Mutating a nanobody against a Phenylobacterium RNase H domain protein

The starting design was a nanobody that sat with its CDR3 along an acidic loop of the target, an RNase H type-1 domain-containing protein from Phenylobacterium. All structures and outcomes here were computed from models of the interface, and none was measured.

Target: MSKTTRIWTQSSYHPAFKCGGWAYVRDDASGVSGQAGGDRYTTPVRMALTGLITALKEAPKGAVAIHTDNAEVVRVGAMLAKGLQPQGDEAPEDDLDLWAQLAAALPGRPATFARSGPDPKTPNAFAGAWADLARDKANAKGVFSSAIPKPNLAKVAGL

Starting nanobody: DVQLVESGGGLVHPGGSLRLSCAASGRTSSIKTMGWFRQAPGKDREFVAAILWSIDTTYYADSVQGRFTISRDNDKNSVYLQMNSLKPEDTAVYYCAAVTRDRTSRRTSFWAYWGRGTQVTVSS

Numbering runs sequentially along each chain and follows no antibody scheme. In CDR3, T104 and R106 paired their backbones with the target stretch from E93 to L96, while S105 hydrogen-bonded to target D94 and R107 formed a salt bridge with it. Nanobody R103 reached target Y41 and R46. On the adjoining helix, framework residue F47 touched target L96, and Y59 of CDR2 covered L96, D97 and A100. Each trial mutated the best design so far, called the parent.

The first trial combined R103→K, R106→H and F110→E in CDR3, and predicted binding was reduced. In the parent, R103 hydrogen-bonded to the backbone of target Y41, R106 did the same with P92 and lay against E93 and L96, and F110 had no lasting contact. The variant could not be placed reliably on the target, so its contacts were unknown, and no single mutation could be blamed.

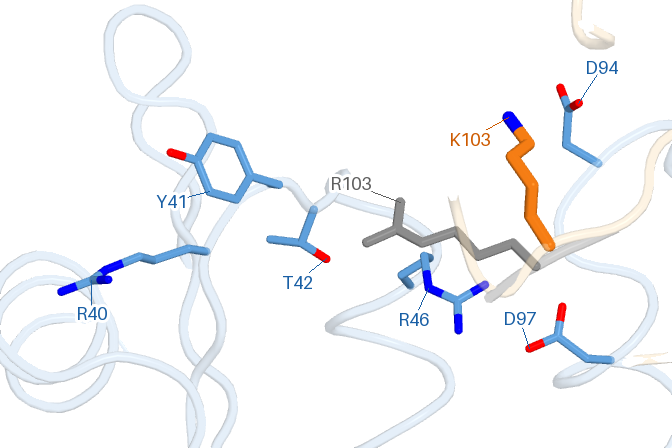
R103→K overlaid on the parent's pose near target Y41 and R46, with the old side chain gray, the new one orange and target residues blue. Throughout, dashed lines are the polar contacts of just the one model drawn; the discussion ignores those that don't recur across predictions.

Next came L52→H in CDR2, a predicted loss. The leucine had only grazed target D97, yet with histidine the model found no dependable binding position. So faint a contact does little to explain the result.

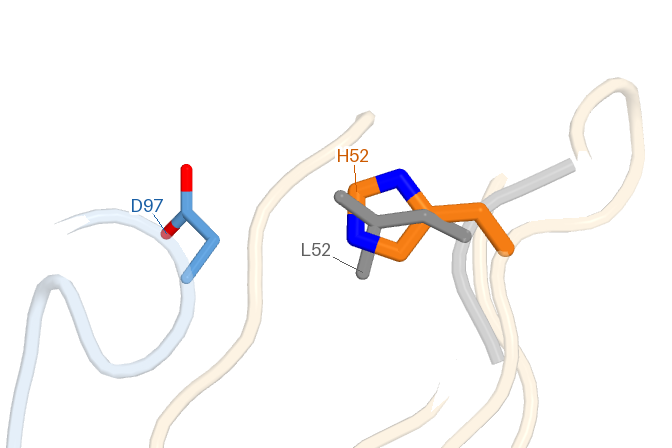
L52→H beside target D97.

Together, D102→H, T104→W and S105→W were predicted to be deleterious. D102 had only brushed target D97, but T104 and S105 lay directly along the target's E93 to L96 stretch. No convincing complex emerged. The tryptophans may have been too bulky for such a close approach, though their effect was not separated from the histidine's.

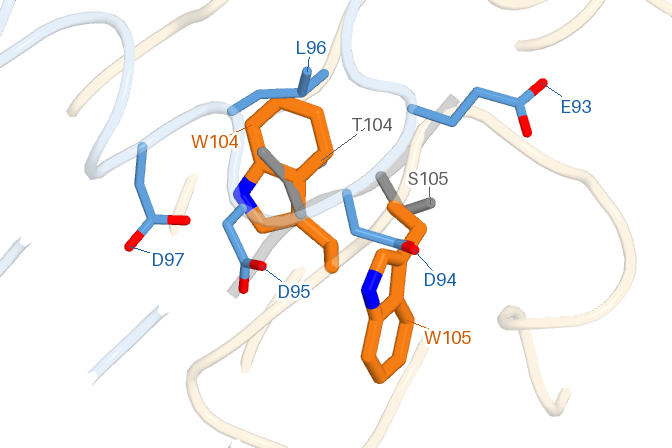
T104→W and S105→W overlaid on the parent's pose along target E93 to D97.

With R103→F alone, predicted binding was reduced and the placement became uncertain. Phenylalanine removed a positive charge from beside target R46, but its side chain could not hydrogen-bond to Y41. Relieving that repulsion was apparently not enough to make a rigid ring acceptable.

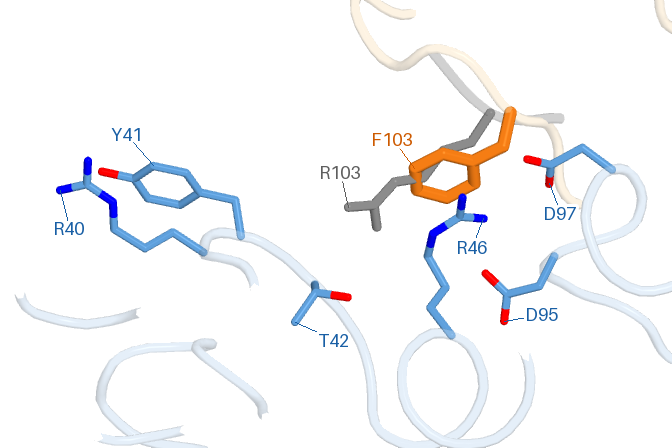
R103→F near target Y41 and R46.

The fifth trial, L52→R, gave a predicted loss. Arginine might have paired with target D97, which the leucine had skimmed, but the variant had no well-defined pose. Taken with the histidine result, this suggested that the position suits a compact nonpolar residue better than a larger polar one.

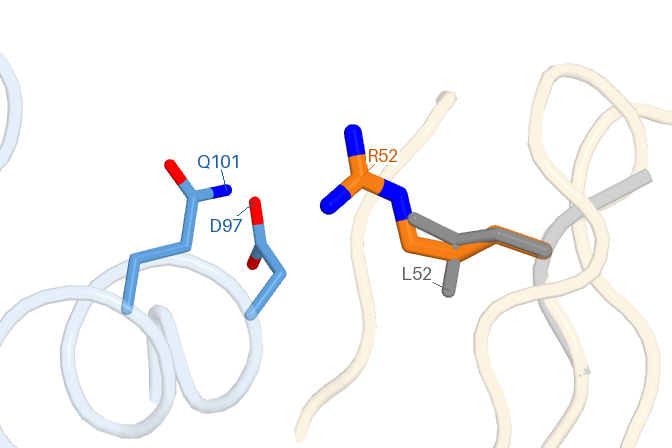
L52→R overlaid on the parent's pose near target D97 and Q101.

T104→V improved predicted binding. Valine kept threonine's backbone hydrogen bonds with target D95 and L96 and its packing on L96, and its backbone added a hydrogen bond to D97. Nanobody R101 also gained one to the backbone of target Y41. Valine has nearly the shape of threonine, with a methyl in place of the hydroxyl, which probably suited the neighboring leucine. This variant became the parent.

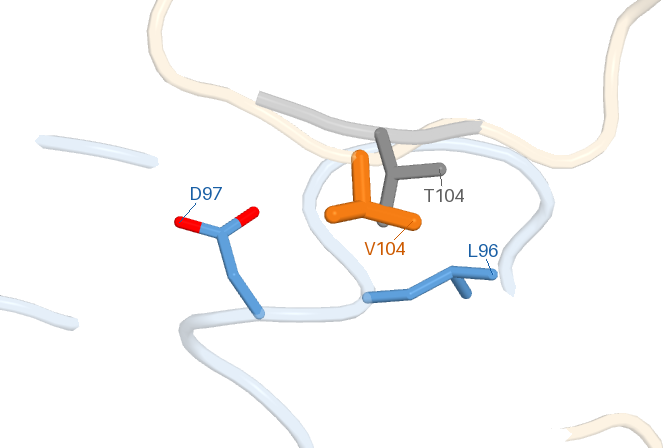
T104→V against target L96 and D97.

A trial of R103→Q, S105→E and R106→F produced a large predicted loss. The hydrogen bonds these positions had made to target Y41, P92, E93 and D94 could not be assessed, because the variant had no reliable pose. Glutamate beside the acidic E93 and D94 was a plausible source of repulsion, but it was not tested alone.

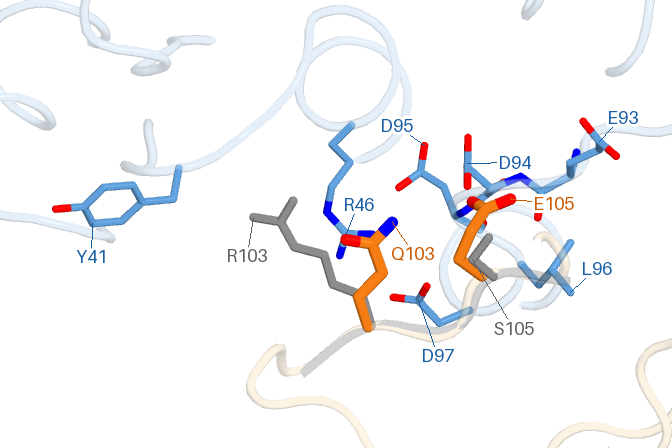
R103→Q and S105→E overlaid on the parent's pose near target Y41, R46, E93 and D94.

Predicted binding was reduced by Y59→F, R101→E and S105→M. F59 covered target L96, D97 and A100 just as tyrosine had. E101, however, lost the hydrogen bond to target Y41, and M105 still touched D94 but no longer hydrogen-bonded to it or to E93. The missing polar contacts were the likelier cause, although the mutations were only tried together.

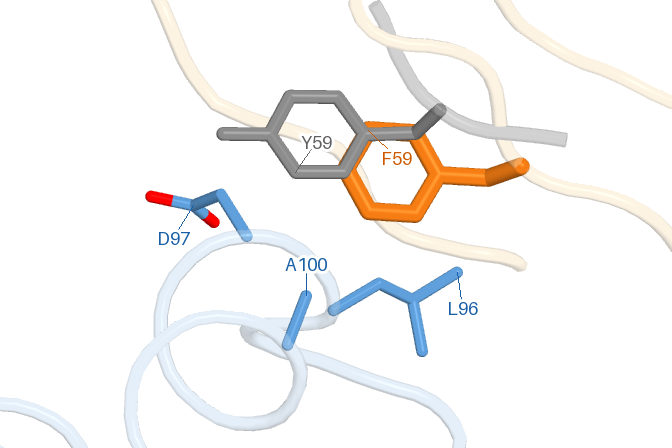
Y59→F over target L96, D97 and A100.

R103→V was predicted to be deleterious. Valine still rested against target R46 and removed the like-charge pairing, but the hydrogen bond to Y41 disappeared. As with phenylalanine, a hydrophobic side chain seemed a poor trade in this polar corner.

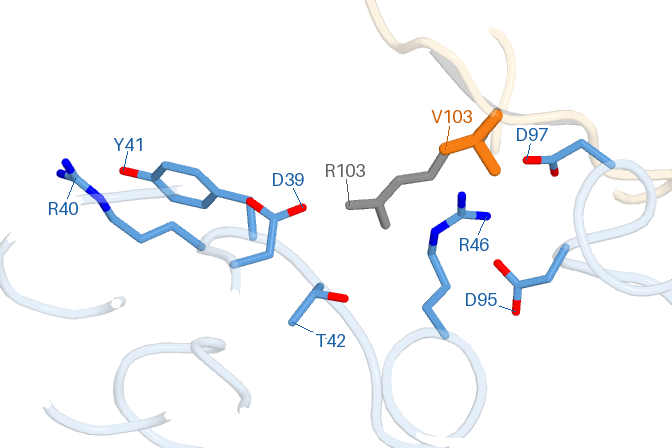
R103→V near target Y41 and R46.

In CDR2, T57→F brought a predicted gain. Threonine had made no consistent contact, whereas phenylalanine reached target D97 and A100, and nanobody Y59 gave up its contact with D97. Alanine's small side chain leaves room on a helix surface, and the ring probably made use of it. F57 joined V104 in the parent.

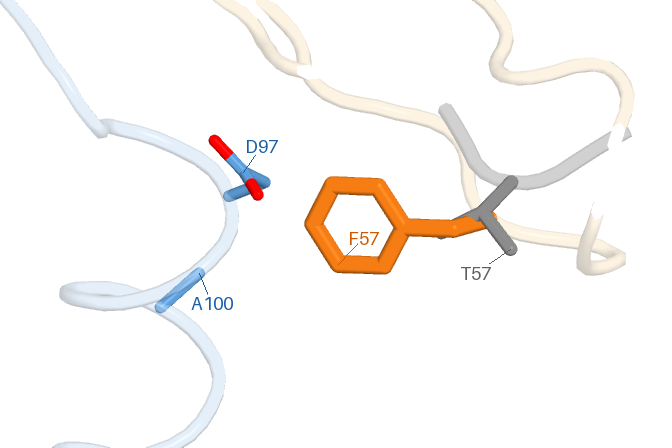
T57→F beside target D97 and A100.

Combining V104→P, S105→G and R107→S sharply reduced predicted binding, and the model could not settle on a complex. The mutations removed the backbone NH of V104, the hydroxyl of S105 and the charge that had formed the salt bridge from R107 to target D94. Any of these could have loosened the hold on the acidic loop.

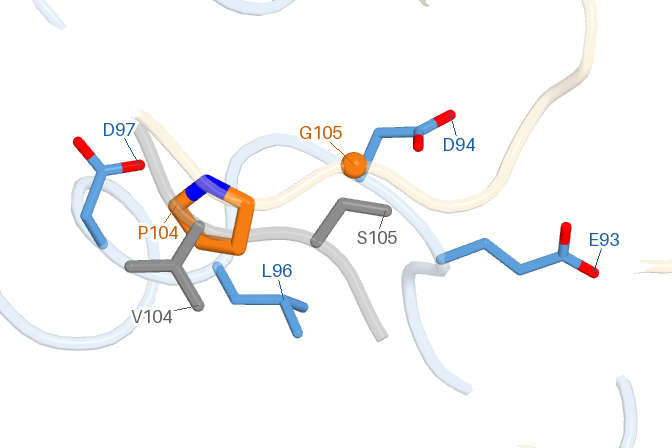
V104→P and S105→G near target E93, D94, L96 and D97.

Tried alone, V104→P gave a large predicted loss, again without a credible pose. Valine's backbone had bonded to target D95, L96 and D97. Proline cannot donate a backbone hydrogen bond and restricts the chain's shape, so it probably disrupted this pairing. It may have been enough to explain the previous trial as well.

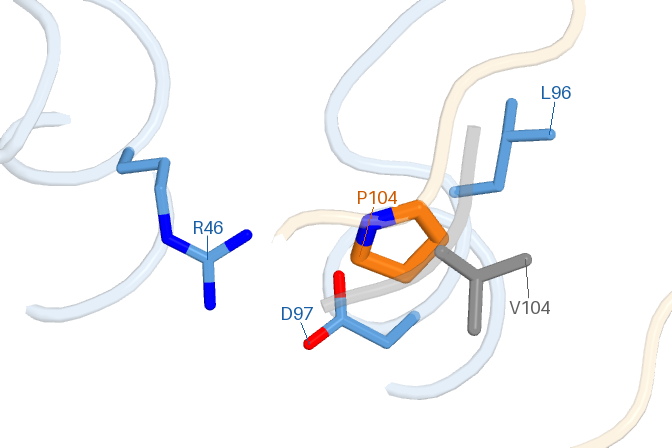
V104→P near target R46, L96 and D97.

The set V104→K, S105→Y and R106→V was predicted to be strongly deleterious. These residues had run along target P92 to D97, and their replacements left no trustworthy placement. Lysine put a charge where valine had met L96, and tyrosine was much larger than serine, but the contribution of each remained unknown.

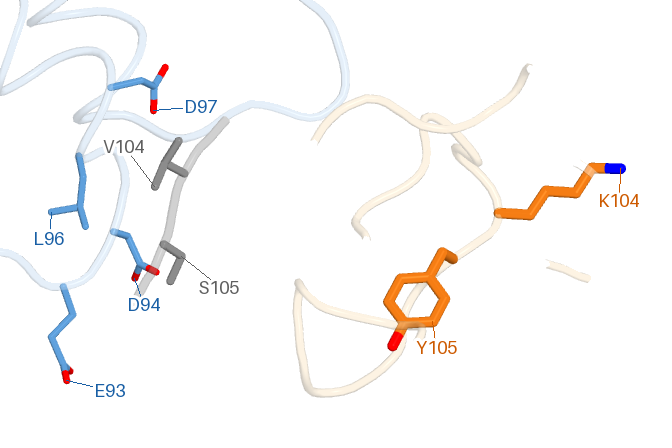
V104→K and S105→Y overlaid on the parent's pose near target E93, D94, L96 and D97.

With W53→L in CDR2 and R103→G and R106→I in CDR3, predicted binding was improved. Neither residue at position 53 made steady contact. G103 lost the hydrogen bond to target Y41 and only skimmed R46 and D97, but no longer held a positive charge near R46. I106 kept the backbone pairing and packing with target E93 while losing P92 and L96, and nanobody F57 extended onto L96. Glycine may have let the loop settle in a way that phenylalanine and valine could not, but no mutation could be credited individually. All three passed into the parent.

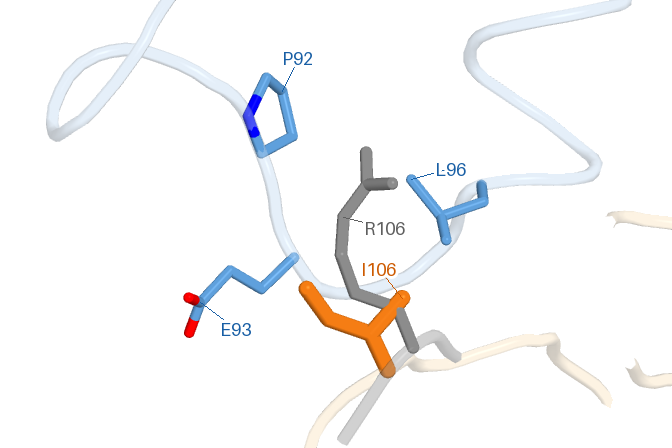
R106→I near target P92, E93 and L96.

F57→H caused a large predicted loss. Phenylalanine had covered target L96, D97 and A100, whereas histidine held no stable contact. Nanobody Y59 regained D97 but lost L96. Since threonine had also failed to engage here, the patch appeared to favor a large hydrophobic ring over a polar side chain.

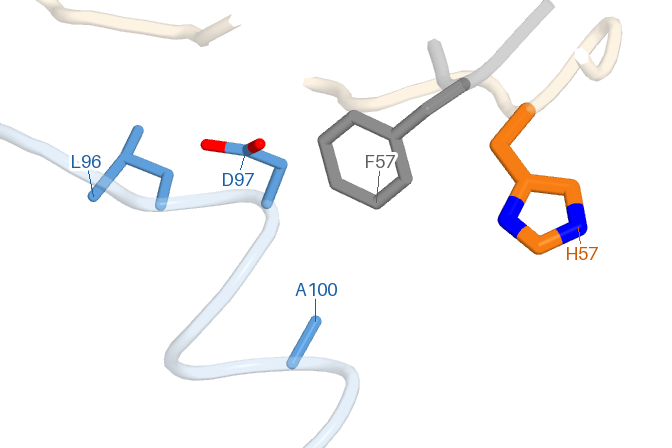
F57→H near target L96, D97 and A100.

For S105→K, predicted binding was greatly reduced, and no pose could be assigned with confidence. Serine had hydrogen-bonded to target D94 and the backbone of E93. Lysine complemented the loop's charge but was probably too long to reproduce those close bonds. Every variant replacing this serine had fared worse, though only this one isolated the position.

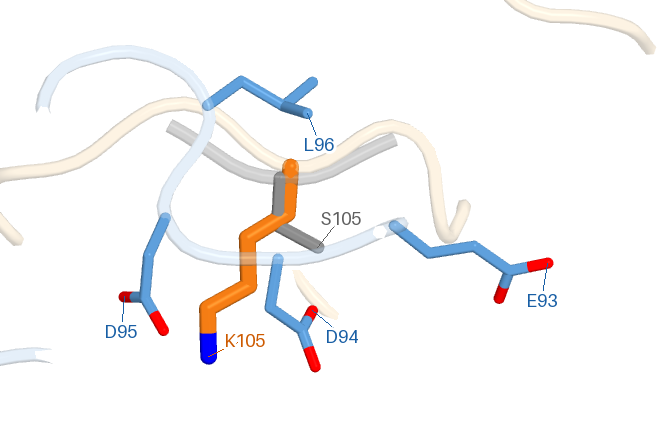
S105→K beside target E93 to L96.

The best design overall came from the fourteenth trial and carried W53→L, T57→F, R103→G, T104→V and R106→I. Its modelled interface was confident, and its predicted binding was greatly improved over the start.

Final nanobody: DVQLVESGGGLVHPGGSLRLSCAASGRTSSIKTMGWFRQAPGKDREFVAAILLSIDFTYYADSVQGRFTISRDNDKNSVYLQMNSLKPEDTAVYYCAAVTRDGVSIRTSFWAYWGRGTQVTVSS

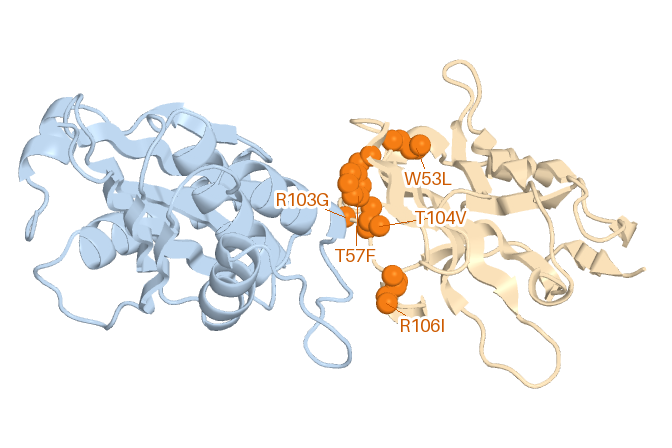
The final complex, with the target pale blue, the nanobody pale orange and the side chains that differ from the start as orange spheres.

Against this target, the predictions favored a CDR3 whose backbone paired with E93, D95 and L96 through nanobody positions 104 and 106. That arrangement was best served by a compact nonpolar valine at 104 and a small hydroxyl at 105, with R107 retaining its salt bridge to target D94. Position 106 kept its backbone bond as either arginine or isoleucine. On the target helix, the predictions favored hydrophobic cover, with F57 over L96, D97 and A100, Y59 on L96, and L52 against D97.

They disfavored proline at nanobody position 104, histidine at 57, and phenylalanine or valine at 103, where glycine succeeded only alongside other mutations. Adding positive charge near the target's acidic residues was not sufficient, since arginine at 52 and lysine at 105 were both predicted losses. Close fit, intact backbone hydrogen bonds and nonpolar packing appeared to matter more.